Side-chain changes in a minibinder against a DUF1795 protein

The surface that the binder covers on its target, a DUF1795 domain-containing protein from Micromonosporaceae, combines a helix bearing several nonpolar side chains, strands rich in charged and aromatic residues, and the loops around them. All structures and binding effects described here are predicted by computation, and none has been measured.

Target sequence: MCKRTDLRPLAELSLTVARTDPKPPLGQPGAACLFEMRTKDGHEANLRVEAATPASEQEARLLYRATAQVTVMTPAGVITGVGDEAEAYTRRSEPGFKYAEYMVRARTGNLVMKVWLAVGGASYAATETLAPKALTLLKATQAAVPTV

Starting binder sequence: MNLEEIKEFLEEVVEELKKNPPDDEEVKELKKLIKIVVAIRDSDPDHPLDIIDEIQELLKELMLIIMRVEEKKKKN

Modelled complex:
């Protein structure tokens, strides 16, 4: 996942990758990458791209639902036209700087995708800035994953 | 108990439940554990963000184990 993720959708954010962590999804076949990044001003930014491929669509539906049960993020709406089902989530926090998070999750058959994009700064990054980038990354990554 | 210790504990619980699926009483206790860990995770504003992501993945796995047990009971 770390080598196959195209970061060009993030170019206007001027993010520099400091570390990558190719940790796969727990308990599922698949791949993931955590990109630890810095903004131009030295604030923390993070991207996690995840693809999980449970053995069946039923298992994928359970995995998709399970994530919603344990997230701290606020539901930000259903997304139509992306996979069989997709939802967005947001969060804003202040761990010593303004931290804006956007997550999109999608299920297509037995494929469950997640893109989590978080950007730190002196002010909260706008959802209108983060959302299109996260969606572009999710769609690009979904197209690269083999289907059953 | 700090977040790193919580992570290590959850790792042990997940590994055990993969070998020995929970019974109905254990499902009730796991749901309580999930609520407690969510509350602790959400109460620390200065925690390392990577450890939070790891804890969230472990909670997801626990919830999935619970849901599998509950789905089997509905079919019986």
């Amino acid at each position: 996942m770390c080598k196959r993720t195209d970061l060009r959708p993030l170019a206007e954010l001027s993010l520099t990758v400091a570390r990558t962590d190719p940790k796969p999804p727990l308990g599922q076949p698949g791949a993931a990458c955590l990109f630890e990044m810095r903004t131009k001003d030295g604030h923390e930014a993070n991207l996690r791209v995840e693809a999980a491929t449970p053995a069946s669509e039923q298992e994928a539906r359970l995995l998709y639902r399970a994530t919603a049960q344990v997230t701290v993020m606020t539901p930000a709406g259903v997304i139509t036209g992306v996979g069989d089902e997709a939802e967005a989530y947001t969060r804003r926090s202040e761990p010593g700087f303004k931290y804006a998070e956007y997550m999109v999750r999608a299920r297509t058959g037995n494929l469950v995708m997640k893109v989590w994009l978080a950007v730190g700064g002196a002010s909260y990054a706008a959802t209108e800035t983060l959302a299109p980038k996260a969606l572009t990354l999710l769609k690009a990554t979904q197209a690269a994953v083999p289907t059953v | 108990m700090n977040l790193e210790e919580i992570k290590e504990f959850l790792e042990e619980v997940v590994e055990e439940l993969k070998k020995n699926p929970p019974d109905d009483e254990e499902v009730k206790e796991l749901k309580k554990l999930i609520k407690i860990v969510v509350a602790i995770r959400d109460s620390d504003p200065d925690h390392p963000l990577d450890i939070i992501d790891e804890i969230q993945e472990l909670l997801k796995e626990l919830m999935l184990i619970i849901m599998r047990v509950e789905e089997k009971k509905k079919k019986n």

The 76-residue binder initially engages the target mostly through helix 3. Its L59, M63, L64 and M67 lie along the target helix from L62 to V70, while its D53, E54 and E57 pair with the target's R48, K23 and K114. Binder helix 2 adds contacts around target V70 and V72. Each step mutates the parent, the best design up to that point, and is judged against it.

The first step, E54K in binder helix 3, leaves predicted binding about the same. The glutamate forms a salt bridge with K23 in a target loop, whereas the lysine puts a like charge beside it. Tolerance of this reversal suggests that the pair contributes little, perhaps because flexible, solvated side chains can move apart. The parent is retained.

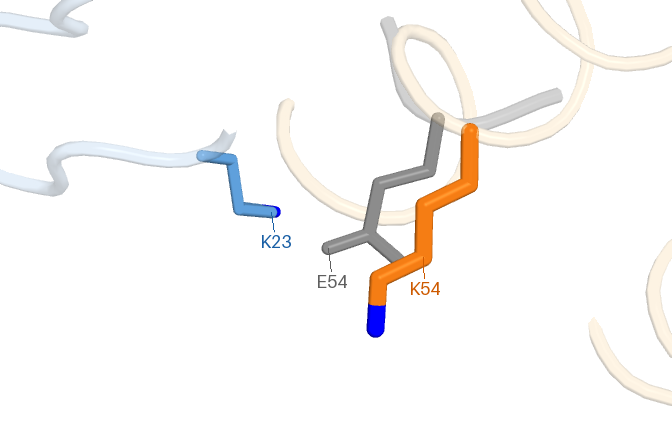
E54K beside target K23, with the old side chain in gray, the new one in orange and target residues in blue. Only one of the repeated predictions is pictured each time, with dashes for its possible hydrogen bonds; a bond that most other predictions lack is treated as absent in the text.

With M63H, also in helix 3, the modelled interface deteriorates. The methionine rests on A66, Q69 and V70 of the target helix, but the histidine cannot be placed with confidence, so its contacts are unknown. A polar imidazole may be a poor match for this largely nonpolar patch. M63 stays.

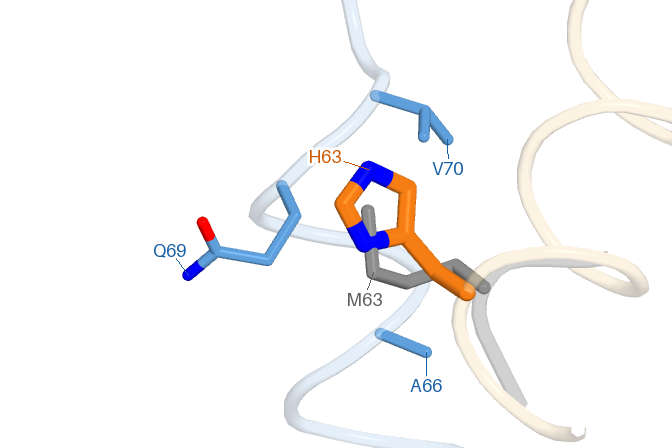
M63H with target A66, Q69 and V70.

The next step combines K60E and L64F in helix 3, and the predicted effect is positive. Binder K60 pairs with target E50 and touches target L63. The glutamate replacing it, although close to the like charge of E50, forms salt bridges with the target's R105 and K114, hydrogen bonds to T67 and packs against T67 and V70. The phenylalanine keeps the leucine's contacts with target L62 and L63 and extends to Q28 and E59. Better charge matching and broader packing are both plausible causes, and their shares cannot be separated. The double mutant becomes the parent.

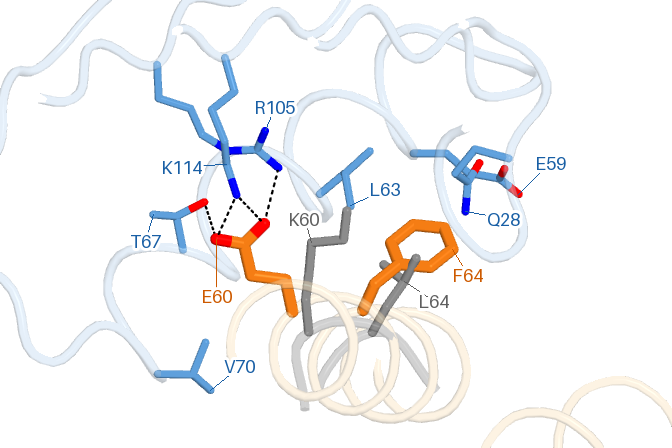
K60E and L64F among target Q28, E59, L63, T67, V70, R105 and K114.

Making Q56Y and R68I together in helix 3 has a neutral predicted effect. The tyrosine adds target V72 to the glutamine's contact with V70, and the isoleucine packs against target E59 and L62, which the arginine only grazes. Meanwhile binder R41 and D42 lose V72, so the tyrosine may simply take over surface that was already covered. Neither mutation is kept.

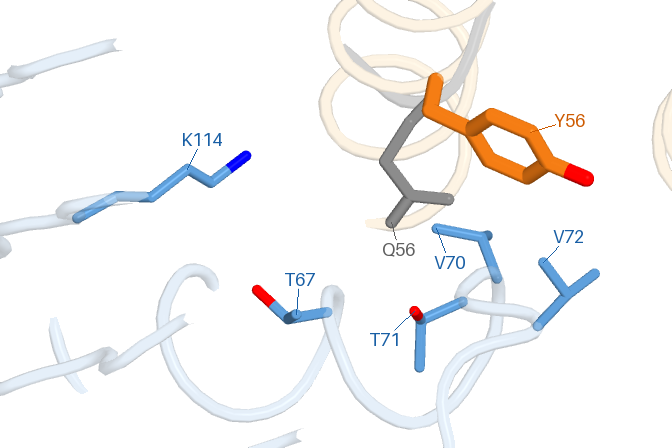
Q56Y near target T67, V70, T71, V72 and K114.

E61Q, in the same helix, is computed to make little difference. Both side chains lie against L26 in a target loop, and the amide also hydrogen bonds to that residue's backbone. Such a bond may only replace one made with water, and the parent stands.

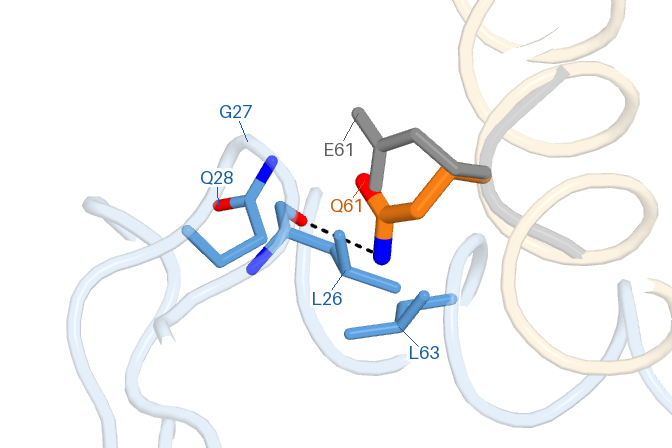
E61Q with target L26, G27, Q28 and L63.

For E61L, the modelled interface is essentially as good as the parent's. Leucine contacts target G27 as well as L26, while other contacts lapse, including the salt bridge from binder D53 to target R48. Since acid, amide and hydrocarbon perform alike, position 61 appears permissive. The glutamate remains.

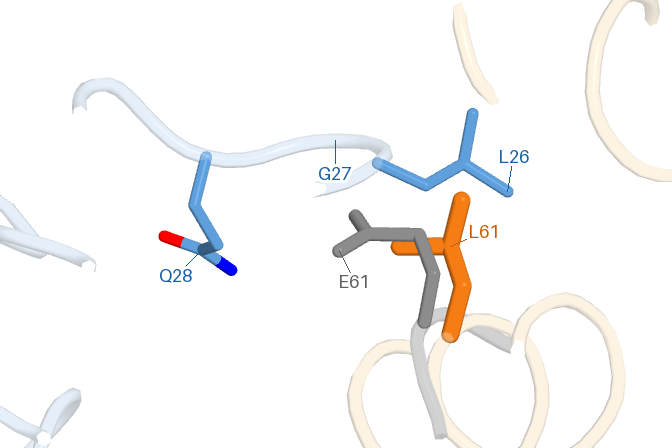
E61L beside target L26, G27 and Q28.

D42A, in binder helix 2, is computed to be strongly favorable. Like the aspartate, alanine packs against target V72, but its backbone now hydrogen bonds to target R91, and binder D53 gains contact with target L34. A likely explanation is that a methyl group suits the valine better than a carboxylate, which is costly to strip of water, and lets the helix settle more closely. This design is the new parent.

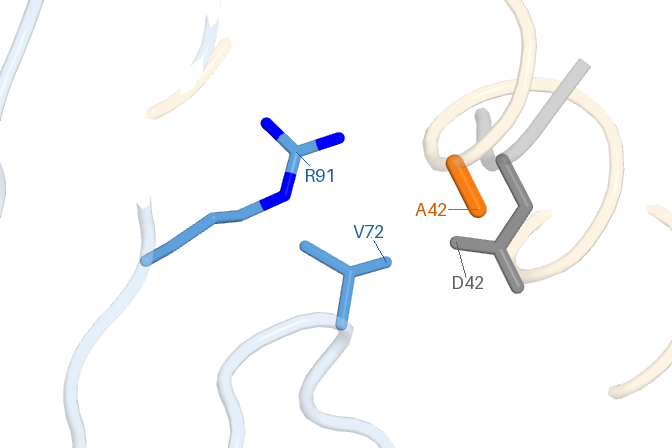
D42A with target V72 and R91.

The predicted effect of D53E in helix 3 is negative. Aspartate touches L34 and forms a salt bridge with R48 on the target strands, whereas glutamate only brushes the target's R48 and W116. Binder E57 also stops packing against R48. As the charge is unchanged, the extra methylene seems to spoil the local fit, and D53 is retained.

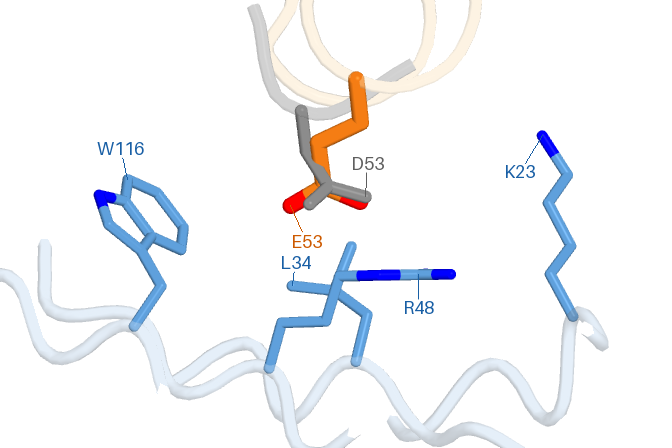
D53E near target K23, L34, R48 and W116.

When L49F and D53H are introduced together in helix 3, the modelled interface deteriorates. Leucine contacts the target's E44, N46 and Y99, but phenylalanine keeps only E44. Histidine packs against target R48 and hydrogen bonds to it, without the aspartate's salt bridge or L34 contact. The links from binder A42 to target R91 and from binder E57 to target K114 also disappear. Either ring could be too bulky for these strands, and the pair is dropped.

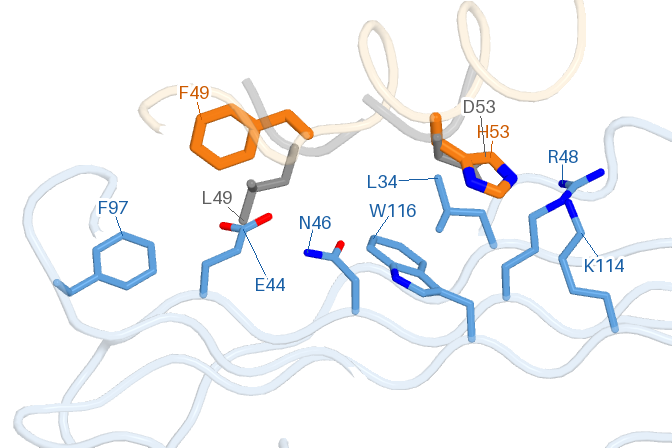
L49F and D53H with target L34, E44, N46, R48, F97, K114 and W116.

I34E, in helix 2, has a strongly negative predicted effect. The binder's isoleucine only skims target V70, and the glutamate actually makes fuller contact, but it brings a charge to a nonpolar side chain. The A42 hydrogen bond to target R91 and the D53 contact with target L34 are both lost. The isoleucine may also help hold the binder's helices together, and it stays.

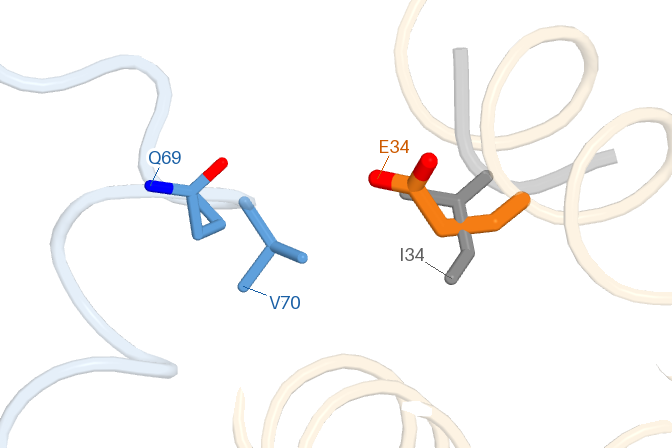
I34E beside target Q69 and V70.

A42G is computed to be unfavorable. Glycine preserves the backbone hydrogen bond to target R91 but no longer touches V72, and binder D53 loses target L34. The alanine methyl therefore seems useful in itself, for packing and possibly for helix stability. The parent is unchanged.

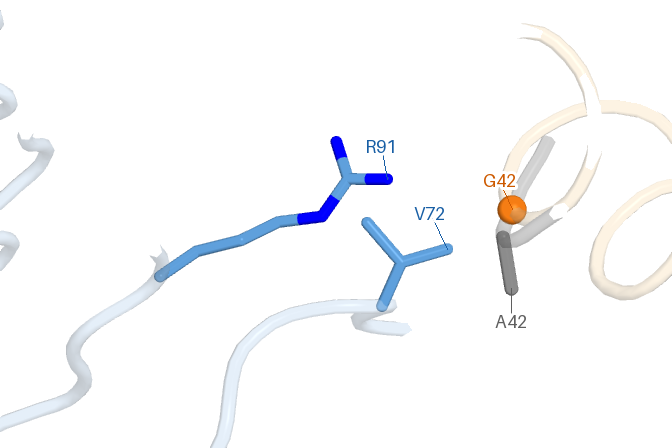
A42G with target V72 and R91.

With A42F, the modelled interface deteriorates sharply. The ring still touches target V72, but the hydrogen bond to R91 is gone, and binder V38 and R41 lose their packing on target V70 and V72 respectively. A large side chain probably wedges helix 2 away. Alanine, the best of the residues tried here, is kept.

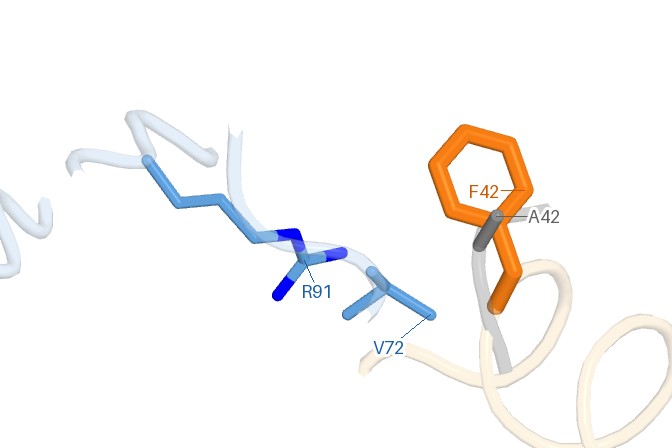
A42F against target V72 and R91.

For L49V, at the start of helix 3, the predicted effect is positive. The leucine lies on target E44, N46 and Y99; valine keeps N46 and shifts to E36 and W116. Binder D50 is no longer close to the like charge of target E36, and binder K75 gains a hydrogen bond to target Q58. The shorter side chain appears to seat better on the strands, consistent with the poorer result for the pair containing F49. The valine is carried forward.

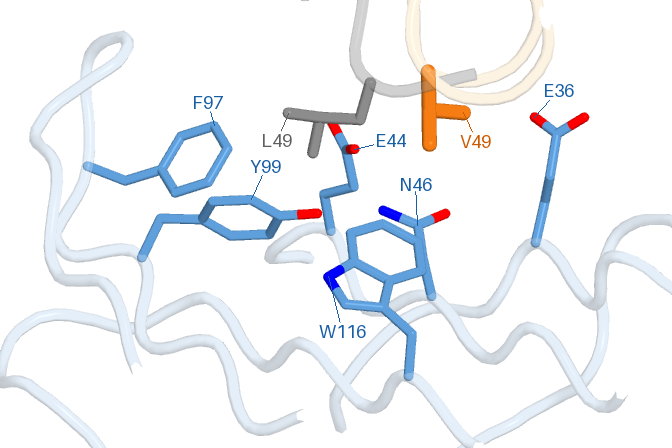
L49V among target E36, E44, N46, F97, Y99 and W116.

M63Y produces no clear change in predicted binding. Tyrosine covers the same target residues as methionine, A66, Q69 and V70, while binder E61 gains a hydrogen bond to target Q28 and K75 loses its bond to Q58. A ring evidently fits, so histidine's poorer showing more likely reflects polarity than bulk. The parent keeps methionine.

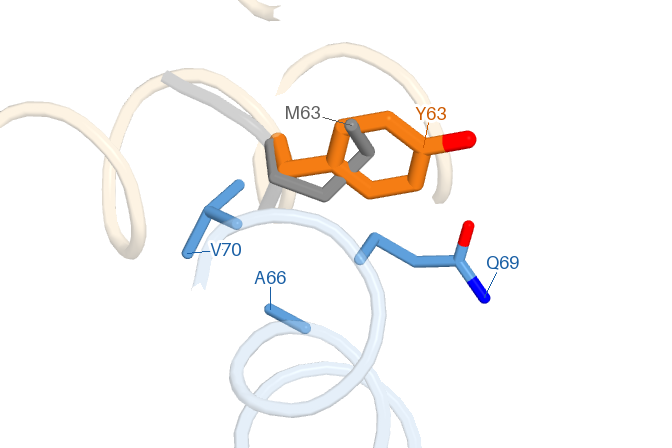
M63Y with target A66, Q69 and V70.

The helix 3 mutation L59E is computed to be unfavorable. Either side chain touches target V70, but with glutamate the binder's V38, R41 and E57 lose packing on target V70, V72 and L26 respectively. As with I34E, a carboxylate seems to disturb the nonpolar cluster around V70. Leucine is retained.

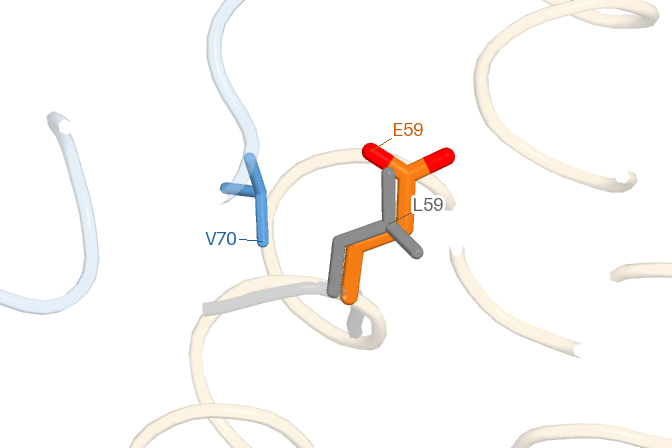
L59E next to target V70.

D24P, in helix 2, leaves the modelled interface about where it was. Neither residue makes lasting contact with the target, so the position probably has little bearing on recognition, and the mutation is not adopted.

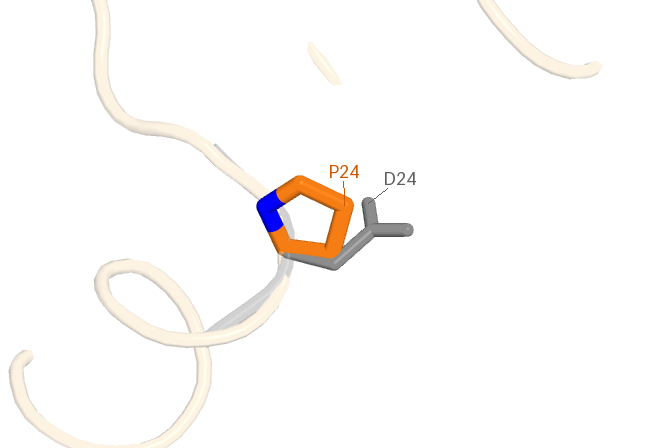
D24P, with no target residue near enough to be drawn.

The predicted effect of E11K in helix 1 is likewise neutral. Neither side chain steadily touches the target. Elsewhere, binder K18 gains a hydrogen bond to the backbone of target L26, and binder E54 and K75 lose their links to target K23 and Q58, with no evident net consequence. The parent stands.

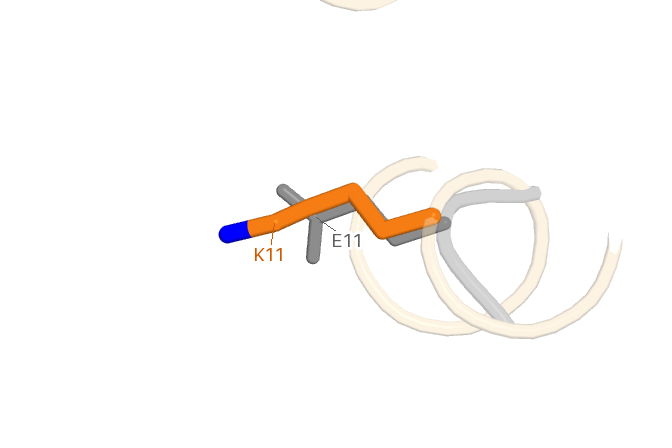
E11K, too far from the target for any of its residues to be drawn.

R68M, in helix 3, is computed to be neither helpful nor harmful. Methionine packs against target E59 and L62, which arginine scarcely reaches, while the bond from binder K75 to target Q58 lapses. As in the pair containing R68I, added packing at this edge brings no clear benefit, and the arginine stays.

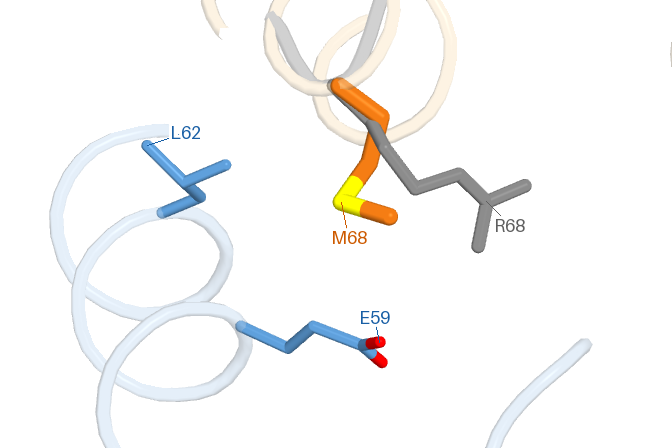
R68M with target E59 and L62.

The best design overall carries D42A, L49V, K60E and L64F. Its modelled interface is confidently placed and greatly improved over that of the starting design.

Final binder sequence: MNLEEIKEFLEEVVEELKKNPPDDEEVKELKKLIKIVVAIRASDPDHPVDIIDEIQELLEELMFIIMRVEEKKKKN

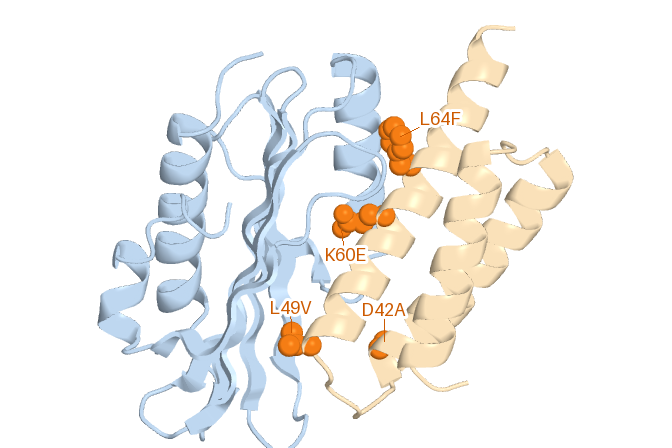
The final complex, with the target in pale blue, the binder in pale orange and side chains that differ from the start as orange spheres.

The predictions favor a binder that covers the target helix with largely nonpolar side chains: I34, V38 and L59 around target V70, methionine or tyrosine at 63 over target A66, and F64 and M67 near target L62. Toward the basic residues of the strands they favor acids, with a short aspartate at 53 for target R48, E57 for R48 and K114, and E60 for R105 and K114, although E60 and F64 are supported only as a pair. Two positions do best with small nonpolar residues: alanine at 42, against target V72 and R91, and valine at 49, against target N46 and W116.

The changes to avoid, by the same predictions, are carboxylates at binder positions 34, 42 and 59, histidine at 63, glycine or a bulky ring at 42, a longer acid at 53, and the combination of F49 with H53. Positions 11, 24, 54, 61 and 68 tolerate the substitutions tried, but an extra contact at the edge of the interface is not in itself expected to strengthen binding.